# A nanobody against an integron cassette protein

Our target is an integron cassette protein from Gammaproteobacteria: MSHNHTFSEQDWPFDCPVETLVVTTKLVYDKSEPIVQVIHYEDGEWQFMCNTTDDPDDGIVVCMGCFFQKFPEVAQLADLPLGFDAYRDDINQPWDIEKLED

Our starting nanobody, numbered sequentially along its chain, is: EVQLLESGGGEVQPGGSLRLSCAASGFTRPPIKESWYRQAPGKQREWVSTILRGGYANYAESVKGRFTISRDNAKNTLYLQMSSLRAEDTAVYYCAASSIVRWGIDNFSAEAFDYWGQGTLVTVKP

Here is the predicted structure of the unmutated complex.
């Protein structure tokens, strides 16, 4: 599957490569459920999660470039440090950023 | 410090009802995922029900249609309304909470939850 996105260096806000694989849910990606938690693990993994499913079958892996093209708002969190998460109750709330517990 | 405290357990006749409560305190932000588990004497702990802060709820097959999980966000309290109780529902019931929604963790695994209560005993008389 080729990715049909191109970003200039100025337009790519993340430190990771455009092709970096990230985790989200089918509800976020296919149904535009609000993203309410973003996790940037110590190993560099990103997860972009809704709070409307916990079914493992709803988890999907997509490239960061495809994800950002579809949800450009996530640029707000491009500086989220390794080992931190960002949480909000809904899209109208500011992000609450905390360090993940080991 | 974070604490979860269950209450509402007791003795009940078969077919009866009880409502369990789990009061949460000490969280810097509300838990996103909360569950009830139970452990009957001599048995392994089993998952009963999960609710996510967005309202999604799921139930073990053995309790579907009889138990309802709910949450009062203003009171930071989780509930389990139990009806049509049977002798096999006799157990210590525990609440559990997690501050993150995390893909790849089995929903029934104890490792999916950061915090656990001490438990409340429900006894359904034979």
């Amino acid at each position: 599957m080729s990715h049909n996105h191109t970003f200039s260096e100025q337009d790519w806000p993340f430190d990771c490569p455009v092709e970096t694989l990230v985790v989200t849910t089918k509800l976020v990606y296919d149904k535009s459920e609000p993203i309410v938690q973003v996790i940037h693990y110590e190993d560099g993994e990103w997860q972009f999660m809704c709070n409307t499913t916990d079914d493992p079958d709803d988890g999907i892996v997509v490239c960061m470039g495809c994800f950002f093209q579809k949800f450009p708002e996530v640029a707000q969190l491009a500086d989220l440090p390794l080992g931190f998460d960002a949480y909000r109750d809904d899209i109208n709330q500011p992000w609450d950023i905390e360090k993940l517990e080991d | 410090e974070v604490q979860l405290l269950e209450s509402g357990g007791g003795e009940v006749q078969p077919g009866g009802s009880l409502r369990l409560s789990c009061a949460a305190s000490g969280f810097t932000r509300p838990p996103i995922k909360e569950s009830w588990y139970r452990q009957a004497p001599g048995k392994q702990r089993e998952w009963v029900s999960t609710i996510l802060r967005g309202g999604y709820a799921n139930y073990a097959e053995s309790v579907k249609g009889r138990f309802t999980i709910s949450r009062d966000n203003a009171k930071n309290t989780l509930y389990l309304q139990m009806s049509s109780l049977r002798a096999e529902d006799t157990a210590v019931y525990y609440c559990a909470a997690s501050s993150i929604v995390r893909w790849g963790i089995d929903n029934f695994s104890a490792e999916a939850f950061d915090y656990w209560g001490q438990g409340t005993l429900v006894t359904v008389k034979p």

Every structure and every effect on binding here is a computed prediction, plausible but unmeasured.

## Around the target's Tyr87

We begin with two mutations in the binder, arginine 29 to phenylalanine and isoleucine 32 to leucine. With these, predicted affinity falls. Arg29 forms salt bridges with the target's Asp85 and Glu98, while Ile32 rests against the target's Tyr87. The candidate has no reliable placement, so we cannot read its new contacts. Losing a positive charge beside two acids is a plausible cause, and we keep the start as our parent sequence.

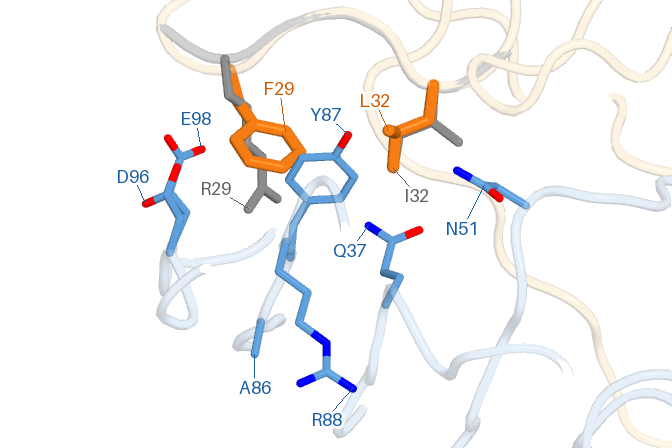
Arginine 29 to phenylalanine and isoleucine 32 to leucine, overlaid on the parent's pose, with old side chains gray, new ones orange, and target residues including Tyr87 and Glu98 blue. Only one of the repeated predictions is pictured each time, with dashes for its possible hydrogen bonds; the text goes by what most predictions agree on, which may be fewer bonds.

Next come threonine 28 to serine and arginine 53 to tyrosine. Relative to the parent sequence, modelled binding deteriorates. Thr28 hydrogen-bonds to the target's Glu98, and Arg53 engages the target's Tyr87 and Asp89. Serine keeps a hydroxyl and tyrosine gives up a charge, but with the candidate's position uncertain, we cannot say which matters.

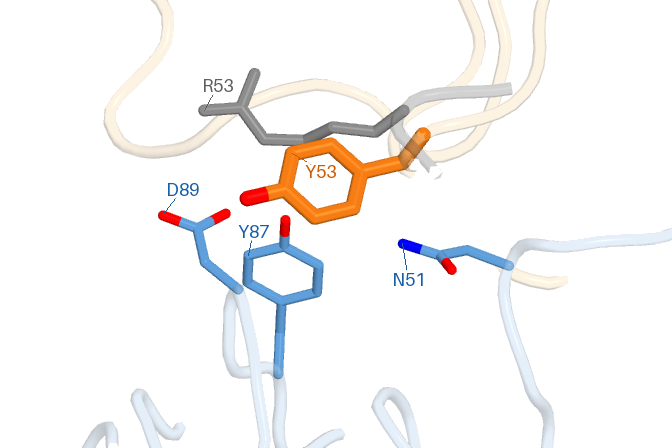
Arginine 53 to tyrosine, overlaid on the parent's pose beside the target's Asn51, Tyr87 and Asp89.

Now take isoleucine 32 to methionine with asparagine 107 to arginine. The predicted effect on binding is favorable. Where Ile32 touches only the target's Tyr87, the longer, flexible methionine also reaches its Gln37 and Asn51. Arg107 replaces a hydrogen bond to the backbone of the target's Asp54 with a salt bridge, and lies along Asp54, Asp55 and Pro56. The binder's Lys33 and Val101 also gain contact with that Asp54. Both packing and charge pairing may help, and this becomes the parent sequence.

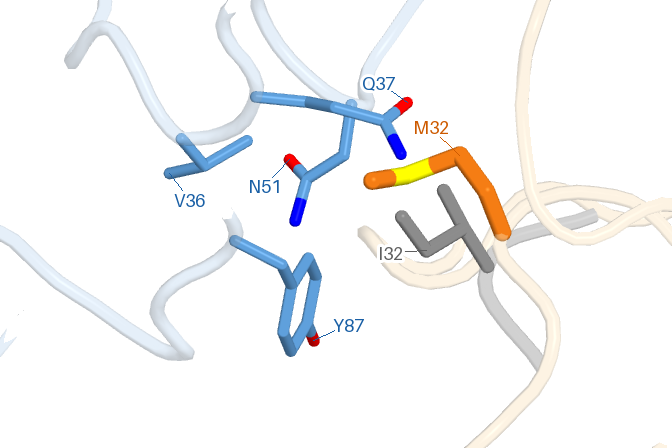
Isoleucine 32 to methionine, among the target's Val36, Gln37, Asn51 and Tyr87.

## Around the target's Asp54

The candidate with lysine 33 to serine and tryptophan 103 to leucine is predicted to engage the target about as strongly as its parent. Ser33 loses the salt bridge to the target's Asp54. Position 103 leaves the target's Val23, Gln47, Pro56 and Gly59 for Met49 and Asp54. A loss may offset a gain, or both may matter little. We carry neither forward.

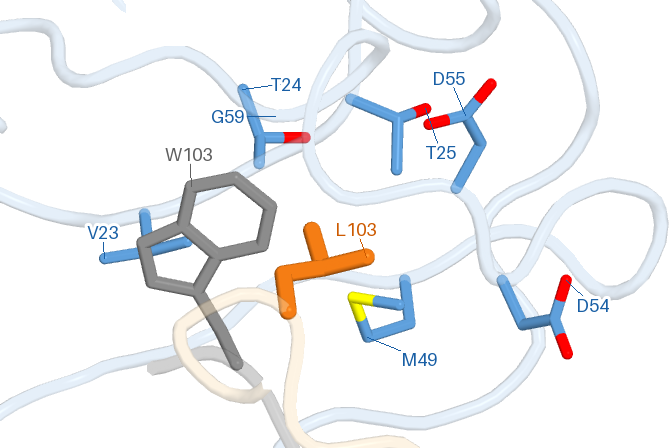
Tryptophan 103 to leucine, near the target's Val23, Met49, Asp54 and Gly59.

Consider leucine 52 to phenylalanine with arginine 107 to lysine: this pair weakens predicted affinity. Leu52 lies along the target's loop from Asn51 to Asp54, whereas Phe52 misses Thr52. Lys107 keeps the salt bridge to the target's Asp54 but loses its Asp55 and Pro56. Since charge is conserved, I read this as a matter of shape at one or both sites.

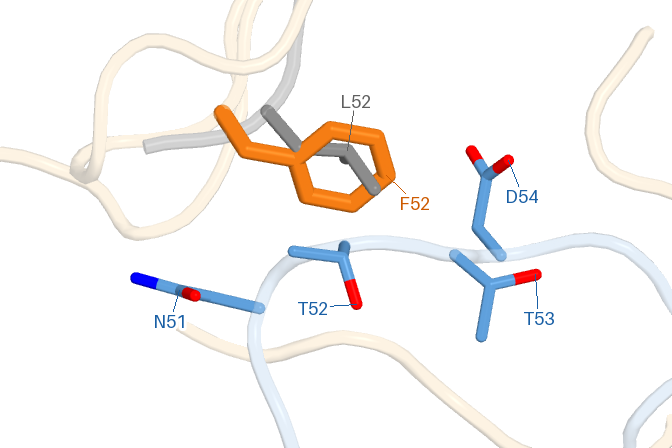
Leucine 52 to phenylalanine, beside the target's Asn51, Thr52, Thr53 and Asp54.

With leucine 52 to serine and isoleucine 100 to tyrosine included, the binder is expected to fall far short of its parent. Leu52 covers that same loop, and Ile100 sits against the target's Gln37, Ile39 and Tyr41. No dependable complex emerges for the candidate. Serine may be too small to cover the loop, and tyrosine may fit poorly against the strand.

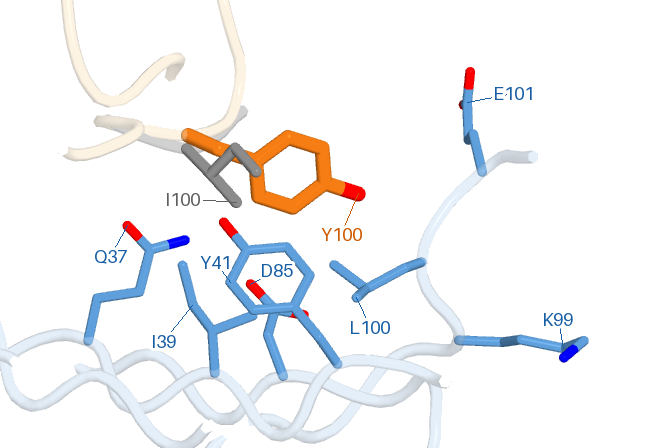
Isoleucine 100 to tyrosine, near the target's Gln37, Ile39 and Tyr41.

## The target's strands

With arginine 53 to valine and isoleucine 100 to proline, predicted affinity drops sharply. The parent uses these positions to reach the target's Tyr87 and Asp89 and the strand around its Ile39, while the candidate's contacts are unresolved. Proline restricts the backbone and removes an amide hydrogen, so it could distort CDR3.

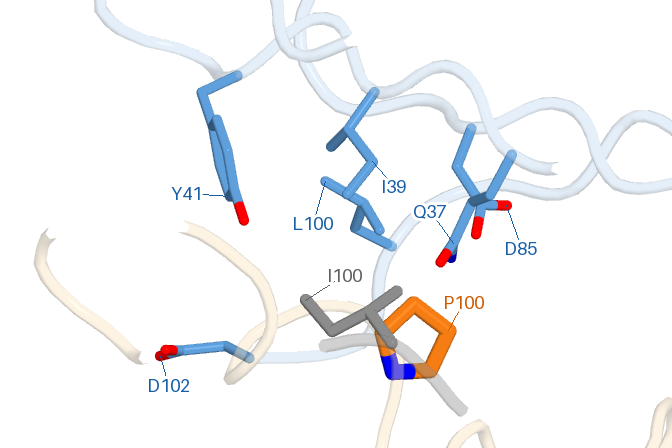
Isoleucine 100 to proline, with the target's Gln37, Ile39, Tyr41 and Leu100.

For arginine 29 to isoleucine with valine 101 to threonine, computed binding deteriorates greatly against the parent sequence. Isoleucine cannot reproduce Arg29's salt bridges, and threonine adds a hydroxyl where Val101 touches the target's Asp54. Either could be costly, though we have no trustworthy geometry to check.

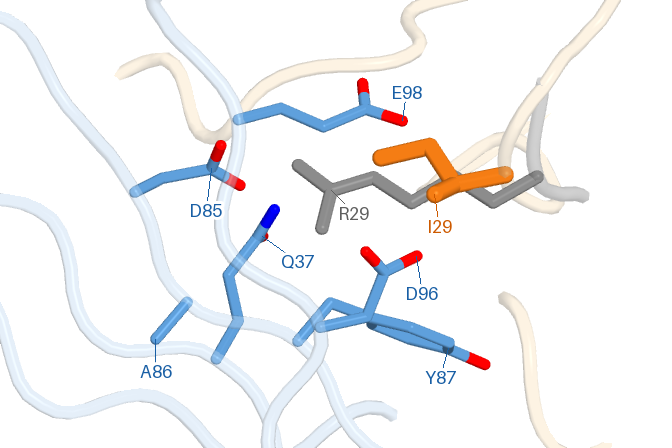
Arginine 29 to isoleucine, overlaid on the parent's pose near the target's Asp85, Tyr87, Asp96 and Glu98.

What about arginine 29 to serine with arginine 53 to serine? The predicted effect is strongly detrimental. Between them, these arginines pair with the target's Asp85, Glu98 and Asp89, and both lean on its Tyr87. The candidate cannot be placed with confidence, but two short, neutral side chains presumably leave those acids without partners.

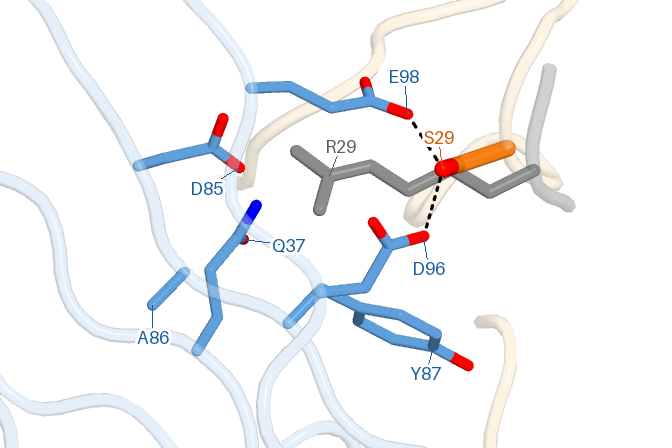
Arginine 29 to serine, near the target's Asp85, Tyr87, Asp96 and Glu98.

The candidate with arginine 53 to serine and serine 99 to lysine is predicted to engage the target more strongly than its parent. Ser53 trades the target's Tyr87 and Asp89 for a hydrogen bond to its Asn51, and Lys99 keeps serine's backbone bond to the target's Gln37. The binder's Pro30 now meets the target's Tyr87, and the binder's Val101 meets the target's Met49. These contacts do not single out a cause, but Arg53 is evidently dispensable here, which casts suspicion on the loss of Arg29 in the previous candidate. Both mutations enter the parent sequence.

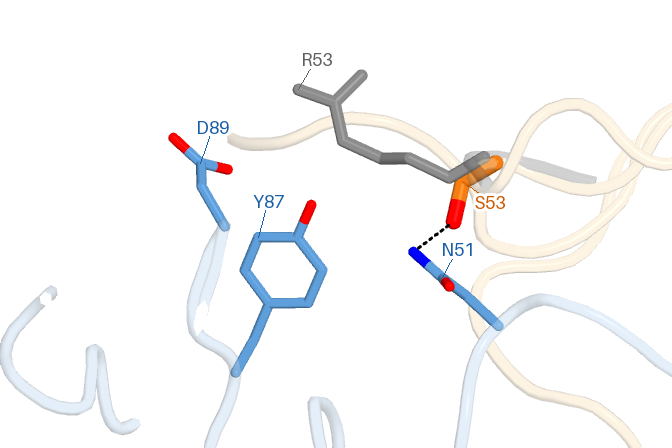
Arginine 53 to serine, beside the target's Asn51, Tyr87 and Asp89.

## The target's Met49 and its adjoining loop

Now tyrosine 56 to asparagine with tryptophan 103 to leucine: this pair improves predicted affinity. Tyr56 rests on the target's Thr52, whereas Asn56 hydrogen-bonds to that residue's backbone. Leu103 retains just the target's Met49 and Asp54 from tryptophan's broad footprint, so touching more residues need not mean fitting better. We carry both mutations forward.

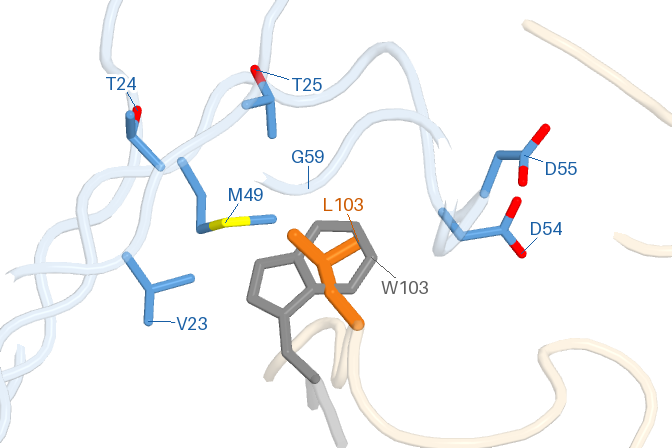
Tryptophan 103 to leucine, among the target's Val23, Met49, Asp54 and Asp55.

Carrying leucine 52 to asparagine and glycine 54 to histidine, the binder is expected to underperform its parent by a wide margin. Both new side chains hydrogen-bond to the backbone of the target's Asn51. However, Leu52's packing along the loop disappears, as do Gly54's backbone bond to that Asn51 and Asn56's bond to the target's Thr52. The new polar contacts apparently cannot replace that close fit.

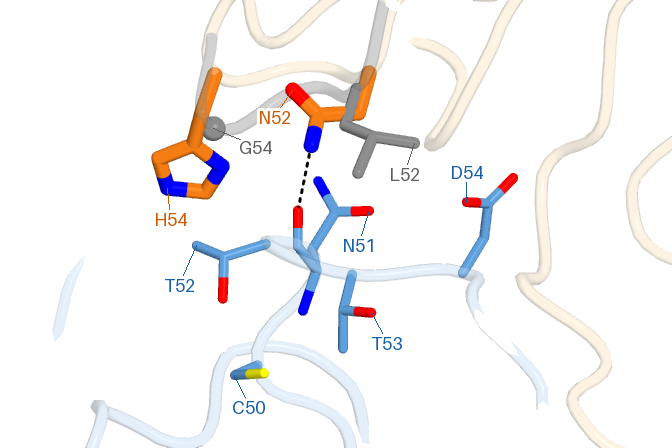
Leucine 52 to asparagine and glycine 54 to histidine, along the target's loop from Cys50 to Asp54.

With glutamate 34 to methionine and asparagine 56 to tyrosine, predicted affinity stays about where it is. Neither residue at position 34 makes lasting contact with the target, and Tyr56 swaps the hydrogen bond for packing on the target's Thr52. Position 56 seems tolerant, which hints, without isolating it, that Leu103 drives the earlier gain. The parent sequence stands.

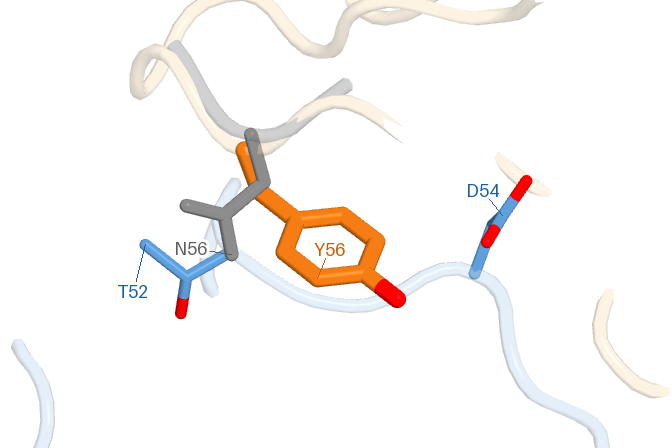
Asparagine 56 to tyrosine, beside the target's Thr52 and Asp54.

We turn to glycine 54 to asparagine with leucine 103 to glutamate. Relative to the parent sequence, modelled binding deteriorates severely. Asn54 touches the target's Asn51 and Thr52 but loses glycine's backbone bond. Glu103 leaves the target's Met49 and Asp54 for its Val23, plausibly because a carboxylate suits neither a nonpolar methionine nor another acid.

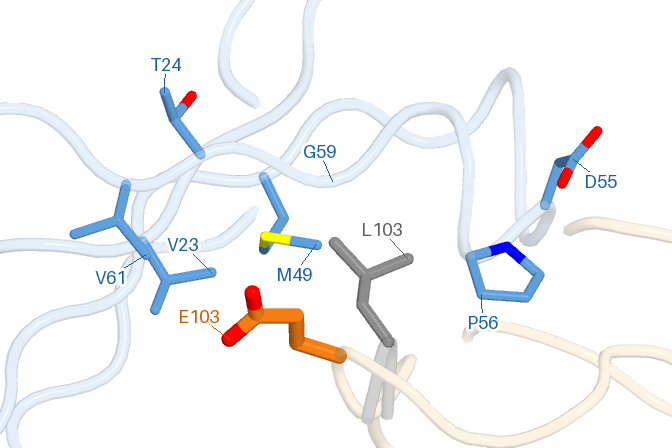
Leucine 103 to glutamate, near the target's Val23, Met49 and Asp55.

Take valine 101 to asparagine with arginine 107 to asparagine. The computed effect on binding is highly detrimental. Asn101 still touches the target's Met49 and Asp54, but bonds to the backbone of its Thr53 in place of valine's backbone bond to Gln47. Asn107 makes no steady contact, giving up salt bridges to the target's Asp54 and Asp55. That lost charge pairing probably contributes.

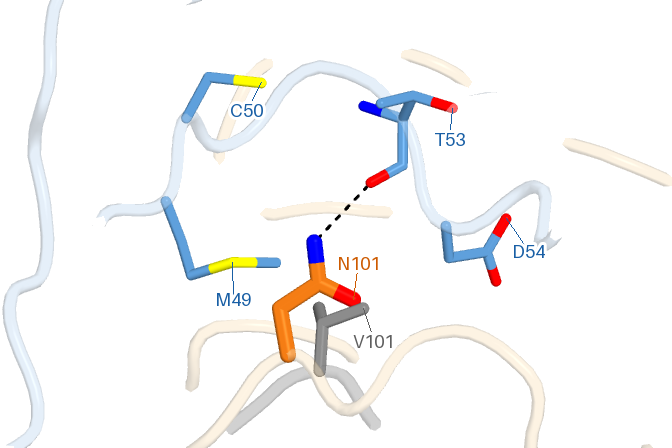
Valine 101 to asparagine, among the target's Met49, Cys50, Thr53 and Asp54.

## The target's Asn51 and Asp85

Consider glycine 54 to alanine with isoleucine 100 to histidine: together they weaken predicted affinity. Ala54 preserves the backbone bond to the target's Asn51. His100 gains a hydrogen bond to the target's Asp85 and keeps Ile39, but loses Tyr41, while the binder's Val101 loses its backbone bond to the target's Gln47. A shift in CDR3 could explain this, though alanine may share the cost.

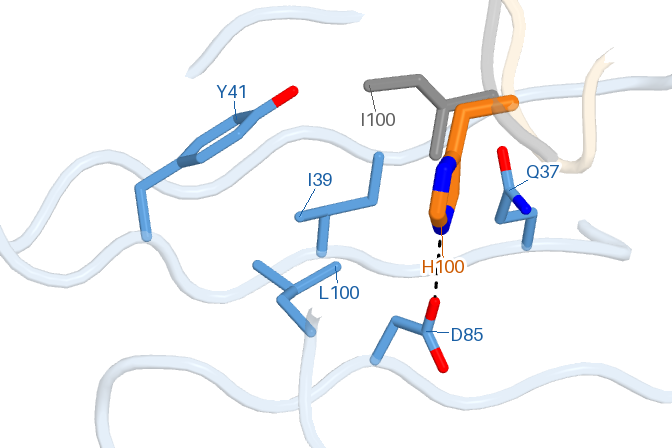
Isoleucine 100 to histidine, near the target's Gln37, Ile39, Tyr41 and Asp85.

The candidate with arginine 29 to tyrosine and glycine 54 to valine is predicted to engage the target far less strongly than its parent. Tyr29 still touches the target's Tyr87 and Glu98 and hydrogen-bonds to its Asp85, but arginine's salt bridges to Asp85, Asp96 and Glu98 are gone. Val54 contacts the target's Asn51 and Thr52 without glycine's backbone bond. At both sites, packing seems a poor substitute for specific polar interactions.

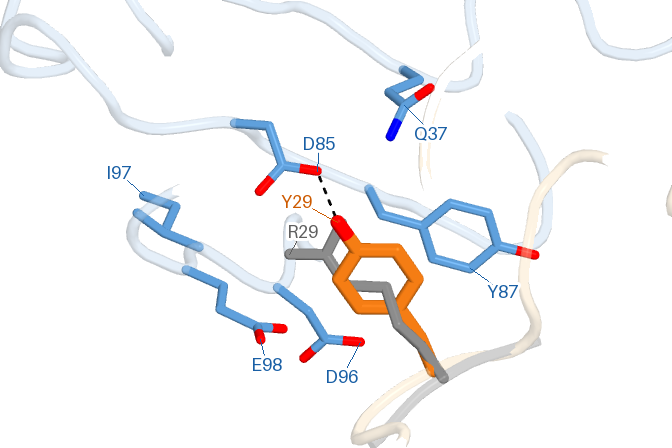
Arginine 29 to tyrosine, among the target's Asp85, Tyr87, Asp96 and Glu98.

## The whole interface

Our best design carries Met32, Ser53, Asn56, Lys99, Leu103 and Arg107, and is predicted to bind far better than the start, in a confidently modelled complex.

Its sequence is: EVQLLESGGGEVQPGGSLRLSCAASGFTRPPMKESWYRQAPGKQREWVSTILSGGNANYAESVKGRFTISRDNAKNTLYLQMSSLRAEDTAVYYCAASKIVRLGIDRFSAEAFDYWGQGTLVTVKP

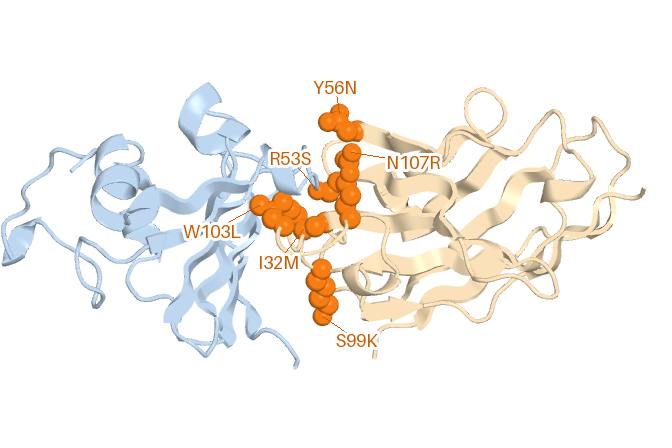
The final complex, with the target pale blue, the binder pale orange, and side chains that differ from the start as orange spheres.

So what does this target want? Because the mutations come in pairs, each preference is an inference. The predictions favor arginine at two acidic patches: the binder's Arg29 against the target's Asp85, Asp96 and Glu98, and its Arg107 against the target's Asp54 and Asp55.

Between those patches, they favor medium-sized nonpolar side chains. The binder's Met32 lies against the target's Gln37 and Tyr87, its Leu52 along the target's Thr52 to Asp54, its Ile100 on the target's Ile39 and Tyr41, and its Val101 and Leu103 on the target's Met49. They also favor glycine at binder position 54, where the backbones meet. Binder position 56 appears to accept asparagine or tyrosine, and serine serves at 53 alongside Lys99.

The predictions disfavor replacing either anchoring arginine, enlarging Gly54, putting polar or aromatic residues at binder positions 52 and 100, and introducing proline at 100, a polar side chain at 101 or an acid at 103.